Q: The target is a lipocalin-like domain-containing protein from Gemmatimonadota: MRRYVAALALSALSALACAKKEQPAADSAAMAPAPAAMTDADFSGTWTGMAKLAGTDSVIAHWTQVCGGGTCLGTSVEAPDTVKSTYAIEADSSHGVTSPYVDKAMGGARVVDHWIARVSGGTVQGHGWFVLADKPDSVVARYTFEGTRK

The starting nanobody, with both chains numbered sequentially, is: QVQLQESGGGLVQAGGSLRLSCAASGRTESTKIMGWFRQAPGKEREFVAAVNLKGGSTYYADSVKGRFTISRDNAKNTVFLQMNSLKPEDTAVYYCAGSKASFFVLSEEVYDYWGKGTQVTVSS

Co-folded model of the target and the binder:
């Protein structure tokens, strides 16, 4: 069985992206050099942007996310109900997941949305995927996103 | 309330072509995506292709890109799957399906309406 996921976010997704630049490396001491870690302050704030179906130029959501302290509240033009996600910052990215919710743009399917985001310079980018709430191995859709801080 | 009827299946030699049709009837106004799935013997049903009925954009599984073309009749309520360069691994029952989703979805659980299927057999 193959999965070509067409993501759609309809709910808002937090989007975040890469951090940084980095690091000249060789001088670093005990550990291998790492890029600058993203902090919650880097990720907190209000972001707006777009999501596209993975592998296409098809814009599927115009989203807004208000993030901070491990949670985001998101909406989109296409699916204006507010959806809450929780996130953790790991190294240079934020990894988020929603509670199960019913997504009207997916015909009322009950889903969980996962996303990975990186922030750099007032921009955010990343990707995500939806799974069925009752079958987490069943990917419904995959997407990419980009946005800017408001 | 929405009924889907496939036609056009049959036996064809590898390298050949077939065109499947799906006629939709009933209360079709909430259906926004029409697509095709297929199920080979002993396998799970898998996504093949879909068309968004608003605007006409299309989406394909990687295994069929470049060989299959989904389209719709402008008089509406009919969707086609043109299958070219057929291979034995395309042998399956092909199902037409419709969804109320506003964008392409690949999981069969989010398709609301299903036809009974039409057999396609590709022989070498």
């Amino acid at each position: 069985m193959r999965r070509y996921v067409a993501a759609l976010a309809l709910s808002a997704l937090s989007a975040l992206a890469c951090a940084k630049k980095e690091q000249p490396a060789a001088d670093s001491a005990a550990m291998a050099p790492a890029p600058a870690a993203m902090t919650d302050a880097d990720f907190s704030g209000t972001w707006t942007g777009m999501a596209k179906l993975a592998g296409t130029d098809s814009v599927i959501a115009h989203w807004t996310q208000v993030c901070g302290g491990g949670t985001c509240l998101g909406t989109s033009v296409e699916a204006p109900d507010t959806v809450k996600s929780t996130y953790a910052i790991e190294a240079d990215s934020s990894h988020g997941v929603t509670s199960p919710y019913v997504d009207k743009a997916m015909g009322g399917a009950r889903v969980v949305d996962h996303w990975i985001a990186r922030v750099s310079g007032g921009t955010v980018q990343g990707h995500g995927w939806f799974v069925l709430a009752d079958k987490p191995d069943s990917v419904v859709a995959r997407y990419t996103f980009e946005g800017t801080r408001k | 309330q929405v009924q889907l009827q496939e036609s056009g299946g049959g036996l064809v030699q590898a390298g050949g072509s077939l065109r499947l049709s799906c006629a939709a009837s009933g209360r079709t106004e909430s259906t926004k995506i029409m697509g095709w799935f297929r199920q080979a013997p002993g396998k799970e049903r898998e996504f093949v292709a879909a068309v968004n009925l608003k605007g006409g954009s299309t989406y394909y599984a990687d295994s069929v890109k470049g060989r299959f073309t989904i389209s719709r009749d402008n008089a509406k309520n009919t969707v086609f799957l043109q299958m070219n360069s057929l291979k034995p691994e395309d042998t399956a029952v092909y199902y037409c399906a419709g969804s109320k989703a506003s964008f392409f979805v690949l999981s069969e659980e989010v398709y609301d309406y299903w036809g009974k299927g039409t057999q396609v057999t590709v022989s070498s």

A: Every structure and binding outcome here comes from prediction, and none is measured.

Q: What does A101G do in the binder's CDR3?

A: It is predicted to weaken binding. Neither version has a reliable pose, so contacts cannot say why. The starting design remains the running best.

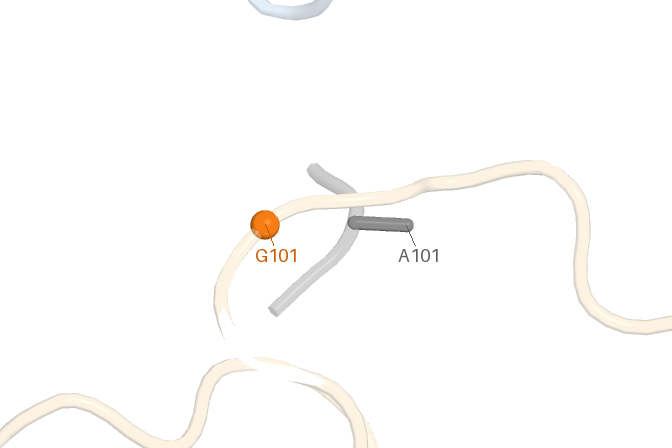
A101G, with the old binder laid onto the new pose, shows the old side chain gray and the new orange; target residues, blue in close-ups, are too distant to appear. Throughout, dashed lines are the polar contacts of just the one model drawn; some don't hold up in repeat predictions, and the text doesn't count them.

Q: What about N52E/E109D, in CDR2 and CDR3?

A: This variant is predicted to bind far more tightly and becomes the running best. A defined pose emerges, with binder D109 resting against target L132 and forming a salt bridge to target K135. Binder E52 finds no consistent partner. The shorter acid may place its charge well, but neither substitution is tested alone.

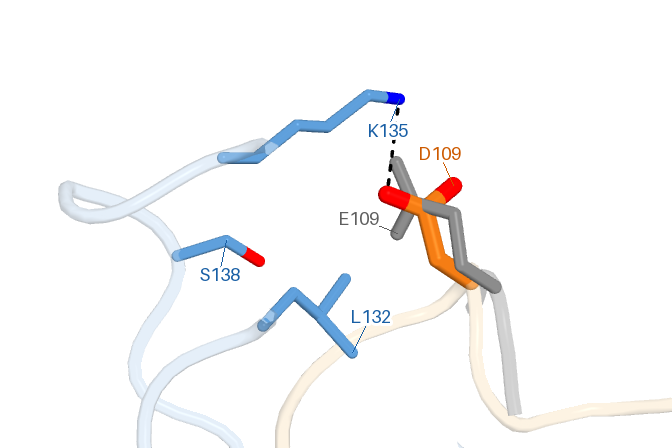
E109D is shown with target L132, K135 and S138.

Q: And Y59I/L106V?

A: The pair is computed to be strongly unfavorable. In the running best, CDR2's Y59 lies against target L53, while CDR3's L106 packs against target V140 and hydrogen-bonds to it backbone to backbone. With smaller, beta-branched side chains at both positions, the pose becomes uncertain.

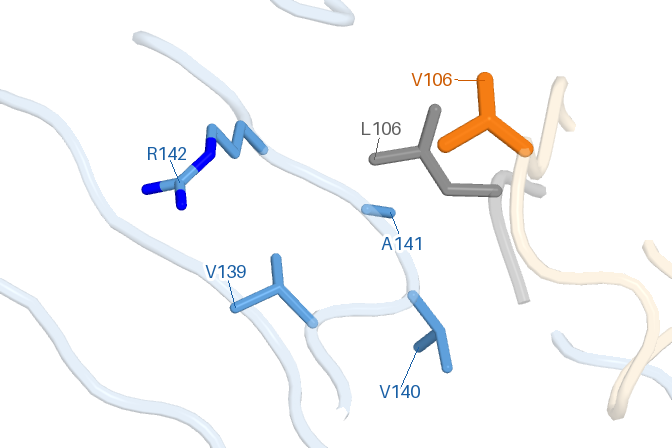
L106V is shown with target V139, V140, A141 and R142.

Q: How does F103L/D109H fare?

A: Predicted binding is much weaker, with no dependable pose. Binder F103 sits against target L53, I60 and M106, a hydrophobic patch that leucine may cover less fully. Histidine also removes the negative charge facing target K135. Either loss could matter.

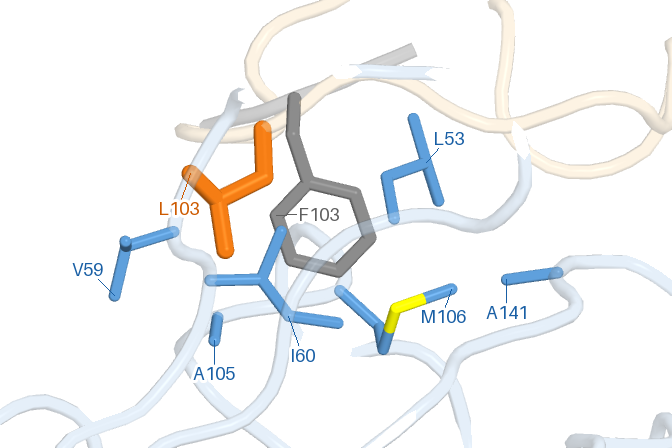
F103L is shown with target L53, I60, A105 and M106.

Q: What happens with S102P/L106V?

A: It is predicted to weaken binding greatly. Binder S102 packs against target A105 and shares a backbone hydrogen bond with it. Proline lacks an amide hydrogen and constrains the loop, which might explain why the pose dissolves, but L106V could equally be responsible.

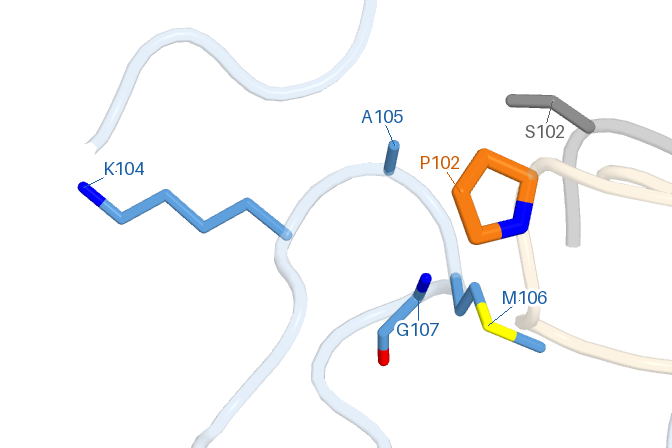
S102P is shown with target K104, A105, M106 and G107.

Q: And Y59L/A101Q?

A: This variant is predicted to bind far more weakly and has no settled pose. Binder A101 nestles against target M106, where a longer, polar glutamine may fit poorly. The tyrosine touching target L53 changes too, so the cause stays open.

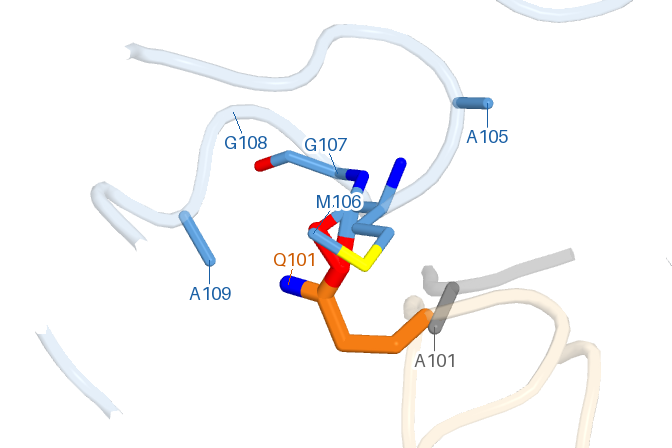
A101Q is shown with target A105, M106, G107 and A109.

Q: What do the substitutions L106I/V110L do?

A: Together they are computed to be unfavorable. Binder L110 keeps valine's contact with target V140 and also reaches target M106, but I106 loses leucine's packing and backbone bond to V140. Binder S107 loses its hydrogen bond to target S138, and binder Y59 moves from target L53 to T56. The added packing apparently cannot offset these losses.

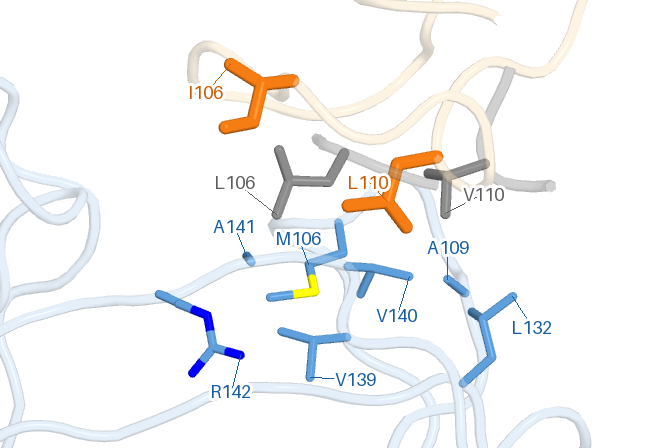
L106I/V110L is shown with target M106, L132, V139 and V140.

Q: How about L106Y/S107Y?

A: Predicted binding weakens sharply, and no clear pose remains. Both original residues lie against target V140, with the serine also bonding to target S138. Adjacent aromatic rings may be too bulky for this close approach.

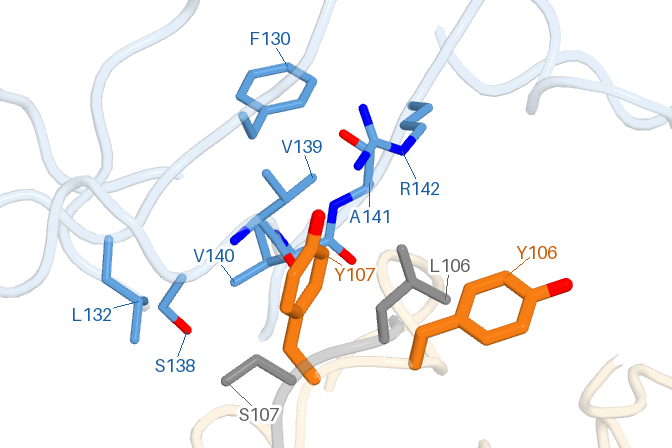
L106Y/S107Y, laid onto the earlier design's pose, is shown with target F130, L132, S138 and V140.

Q: What comes of S102I/F104L?

A: The combination is computed to be highly unfavorable. It changes the binder serine paired with target A105 and the phenylalanine resting on target L53. The resulting pose is too uncertain to show which matters.

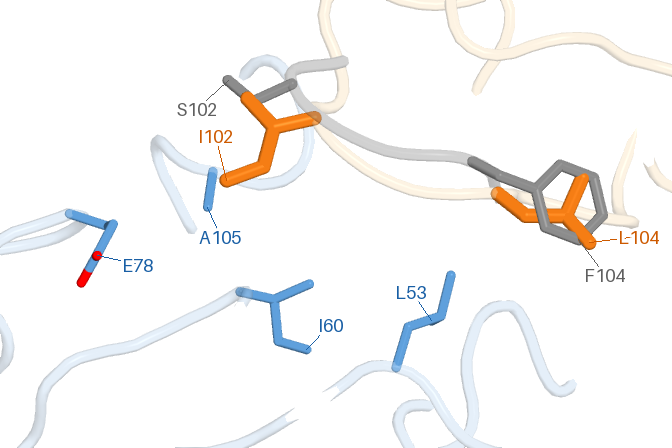
S102I/F104L is shown with target L53, I60, E78 and A105.

Q: And A101G/D109S?

A: It is predicted to bind much more weakly, without a trustworthy pose. Glycine removes the methyl group beside target M106, and serine cannot form aspartate's salt bridge to target K135.

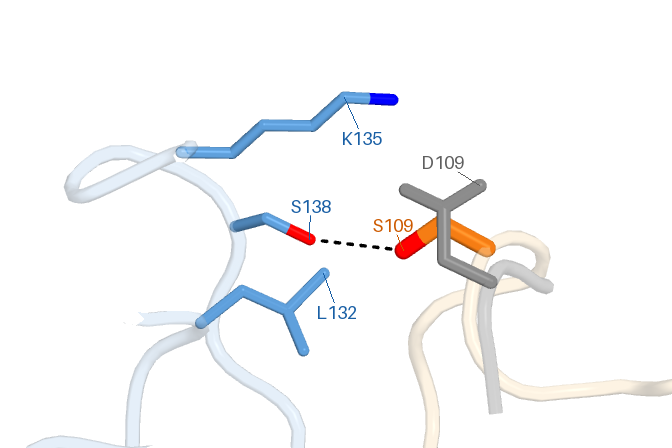
D109S is shown with target L132, K135 and S138.

Q: What does D109Y do alone?

A: It is predicted to weaken binding severely, and the pose is no longer defined. A neutral ring replaces the small acid beside target L132 and K135. Together with the histidine and serine variants, and the original glutamate, this suggests the site prefers a side chain both short and negative.

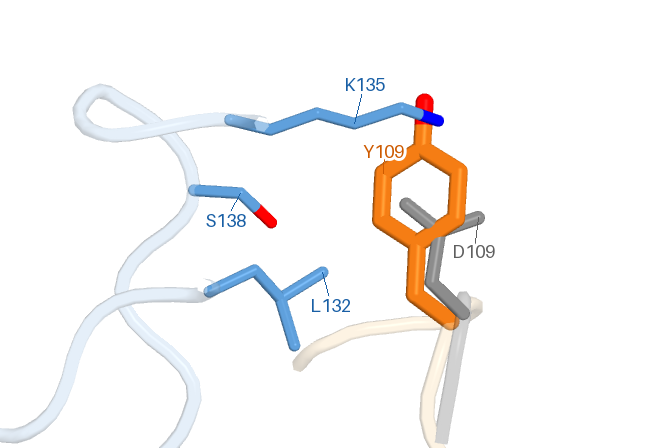
D109Y, laid onto the earlier design's pose, is shown with target L132, K135 and S138.

Q: And L106P?

A: The substitution is computed to be unfavorable, leaving the pose unresolved. Proline may disrupt both the backbone pairing and the packing with target V140. Valine, isoleucine and tyrosine also appear here only in losing variants, so leucine's shape seems suited to the spot.

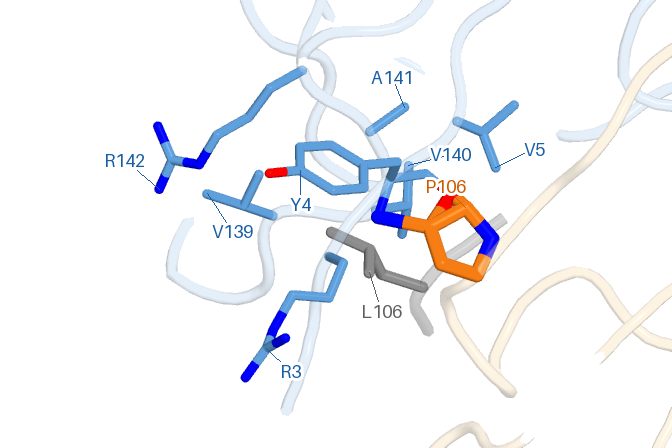
L106P is shown with target V139, V140, A141 and R142.

Q: What is the effect of F104I?

A: It is predicted to strengthen binding greatly, and joins N52E/E109D in the running best. Isoleucine packs against target L53 just as phenylalanine does, so the contacts don't explain the gain. A compact, branched side chain may suit the loop better.

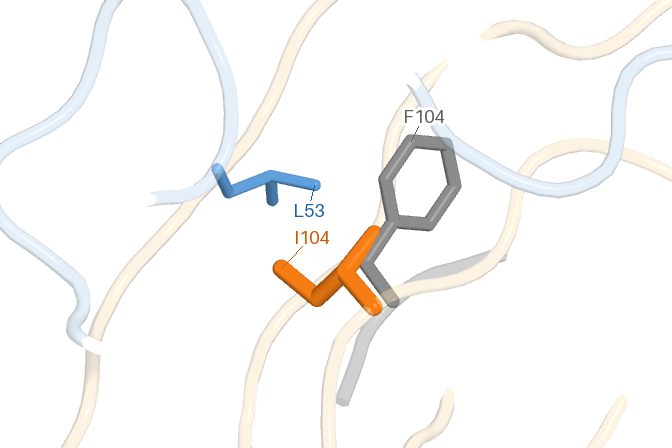
F104I is shown with target L53.

Q: How does S107N compare?

A: Predicted binding is essentially unchanged, so serine stays. Asparagine gives up the hydrogen bond to target S138 but keeps touching V140 and adds L132, while binder V110 gains target M106. The exchanges seem to balance.

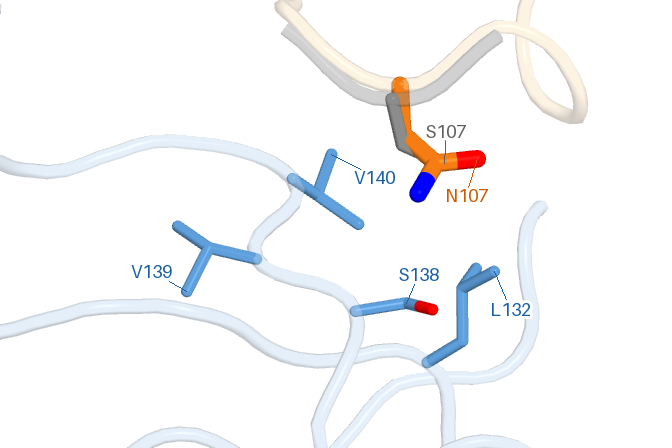
S107N is shown with target L132, S138, V139 and V140.

Q: And S107G?

A: This variant is predicted to bind far more weakly. Glycine loses the bond to target S138 and only grazes V140. The pose shifts, and binder V105 comes off V140 too. Since asparagine manages without that bond, lost packing or added flexibility is the likelier cause.

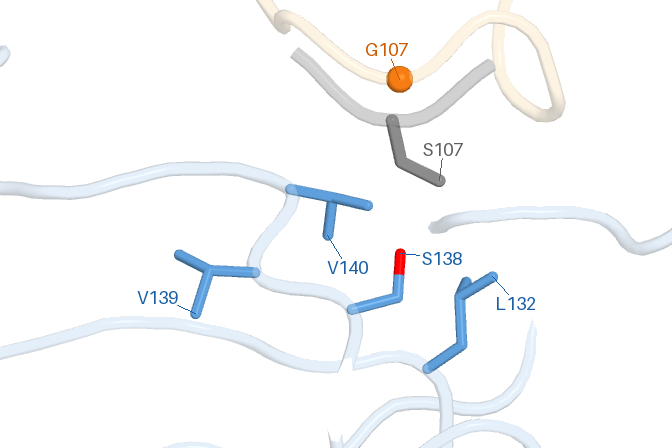
S107G is shown with target L132, S138, V139 and V140.

Q: What about S102W/S107M?

A: It is computed to be very unfavorable, with no reliable pose. Both binder serines sit close to the target, at A105 and at S138 and V140. Larger hydrophobic replacements may fit badly, though their effects cannot be separated.

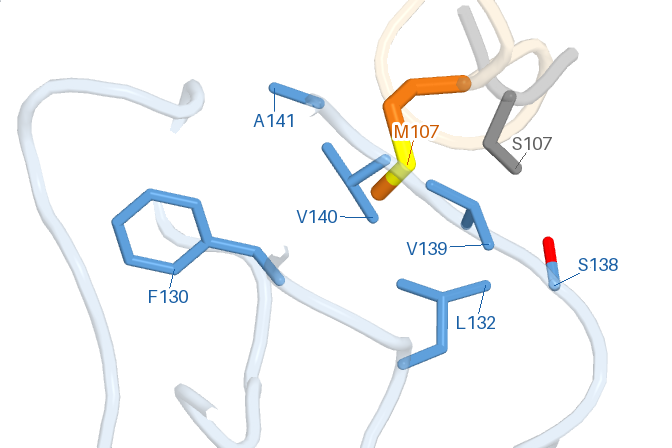
S107M, laid onto the earlier design's pose, is shown with target F130, L132, S138 and V140.

Q: What does A101G do on the current running best?

A: It is predicted to weaken binding considerably. Alanine packs against target M106, whereas glycine merely brushes target A105, M106 and G107. Binder S102 gains a hydrogen bond to the backbone of A105, and binder V105 reaches M106, but these apparently cannot replace the methyl group's fit or restraint on the loop.

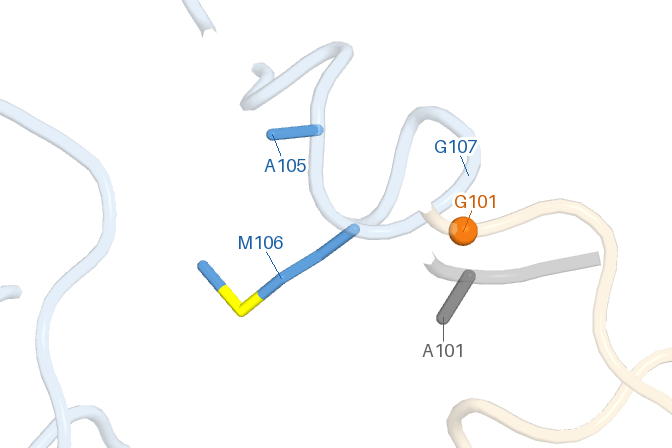
A101G is shown with target A105, M106 and G107.

Q: And Y59L/S102R?

A: The variant is predicted to bind more tightly and becomes the running best. Binder R102 keeps serine's packing and backbone bond with target A105 and extends to target E78, whose negative charge may suit it, although no salt bridge is modelled. Binder L59 only skims target A54 and T56, where tyrosine packs on L53 and T56. Binder F103 trades target A105 for L53, and binder V110 gains target M106. Neither substitution can be credited alone.

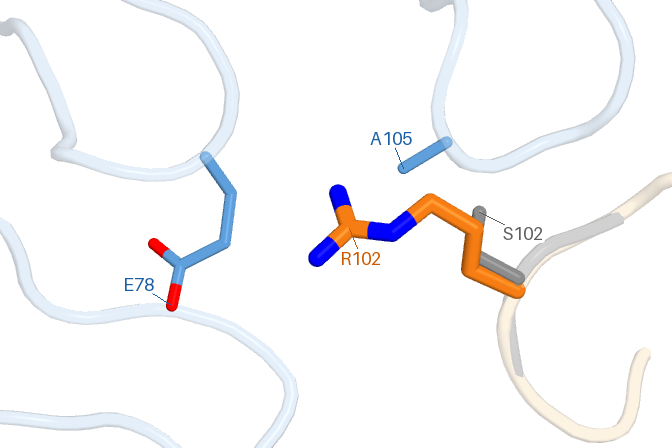
S102R is shown with target E78 and A105.

Q: Which design is best overall?

A: The one carrying N52E/Y59L/S102R/F104I/E109D, which has a confidently modelled interface and is predicted to bind far more tightly than the start: QVQLQESGGGLVQAGGSLRLSCAASGRTESTKIMGWFRQAPGKEREFVAAVELKGGSTLYADSVKGRFTISRDNAKNTVFLQMNSLKPEDTAVYYCAGSKARFIVLSEDVYDYWGKGTQVTVSS

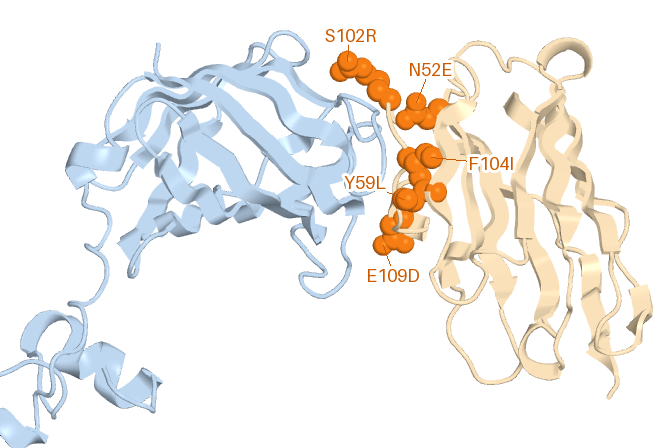
The final complex shows the target pale blue, the binder pale orange, and side chains that differ from the start as orange spheres.

Q: What does this target want from a binder?

A: The predictions favor a CDR3 that covers hydrophobic surface and pairs with the target's backbone. Binder A101 supplies a small side chain against target M106, and F103 an aromatic ring across target L53, I60 and M106. Binder V105, L106 and V110 gather around target V140. Backbone hydrogen bonds link binder R102 to target A105 and binder L106 to V140.

Among polar contacts, they favor aspartate at binder 109 facing target K135, and serine or asparagine at binder 107. Arginine is accommodated at binder 102, and CDR2's E52 hydrogen-bonds to target S58 in the final model. Isoleucine is preferred to phenylalanine at binder 104, though it is not among the final model's main contacts.

The predictions argue against glycine at binder 101 or 107, proline at 106 and tyrosine at 109. On evidence from paired substitutions only, they also discourage other replacements for L106 or D109, shrinking F103, and bulky side chains at 101 or 107.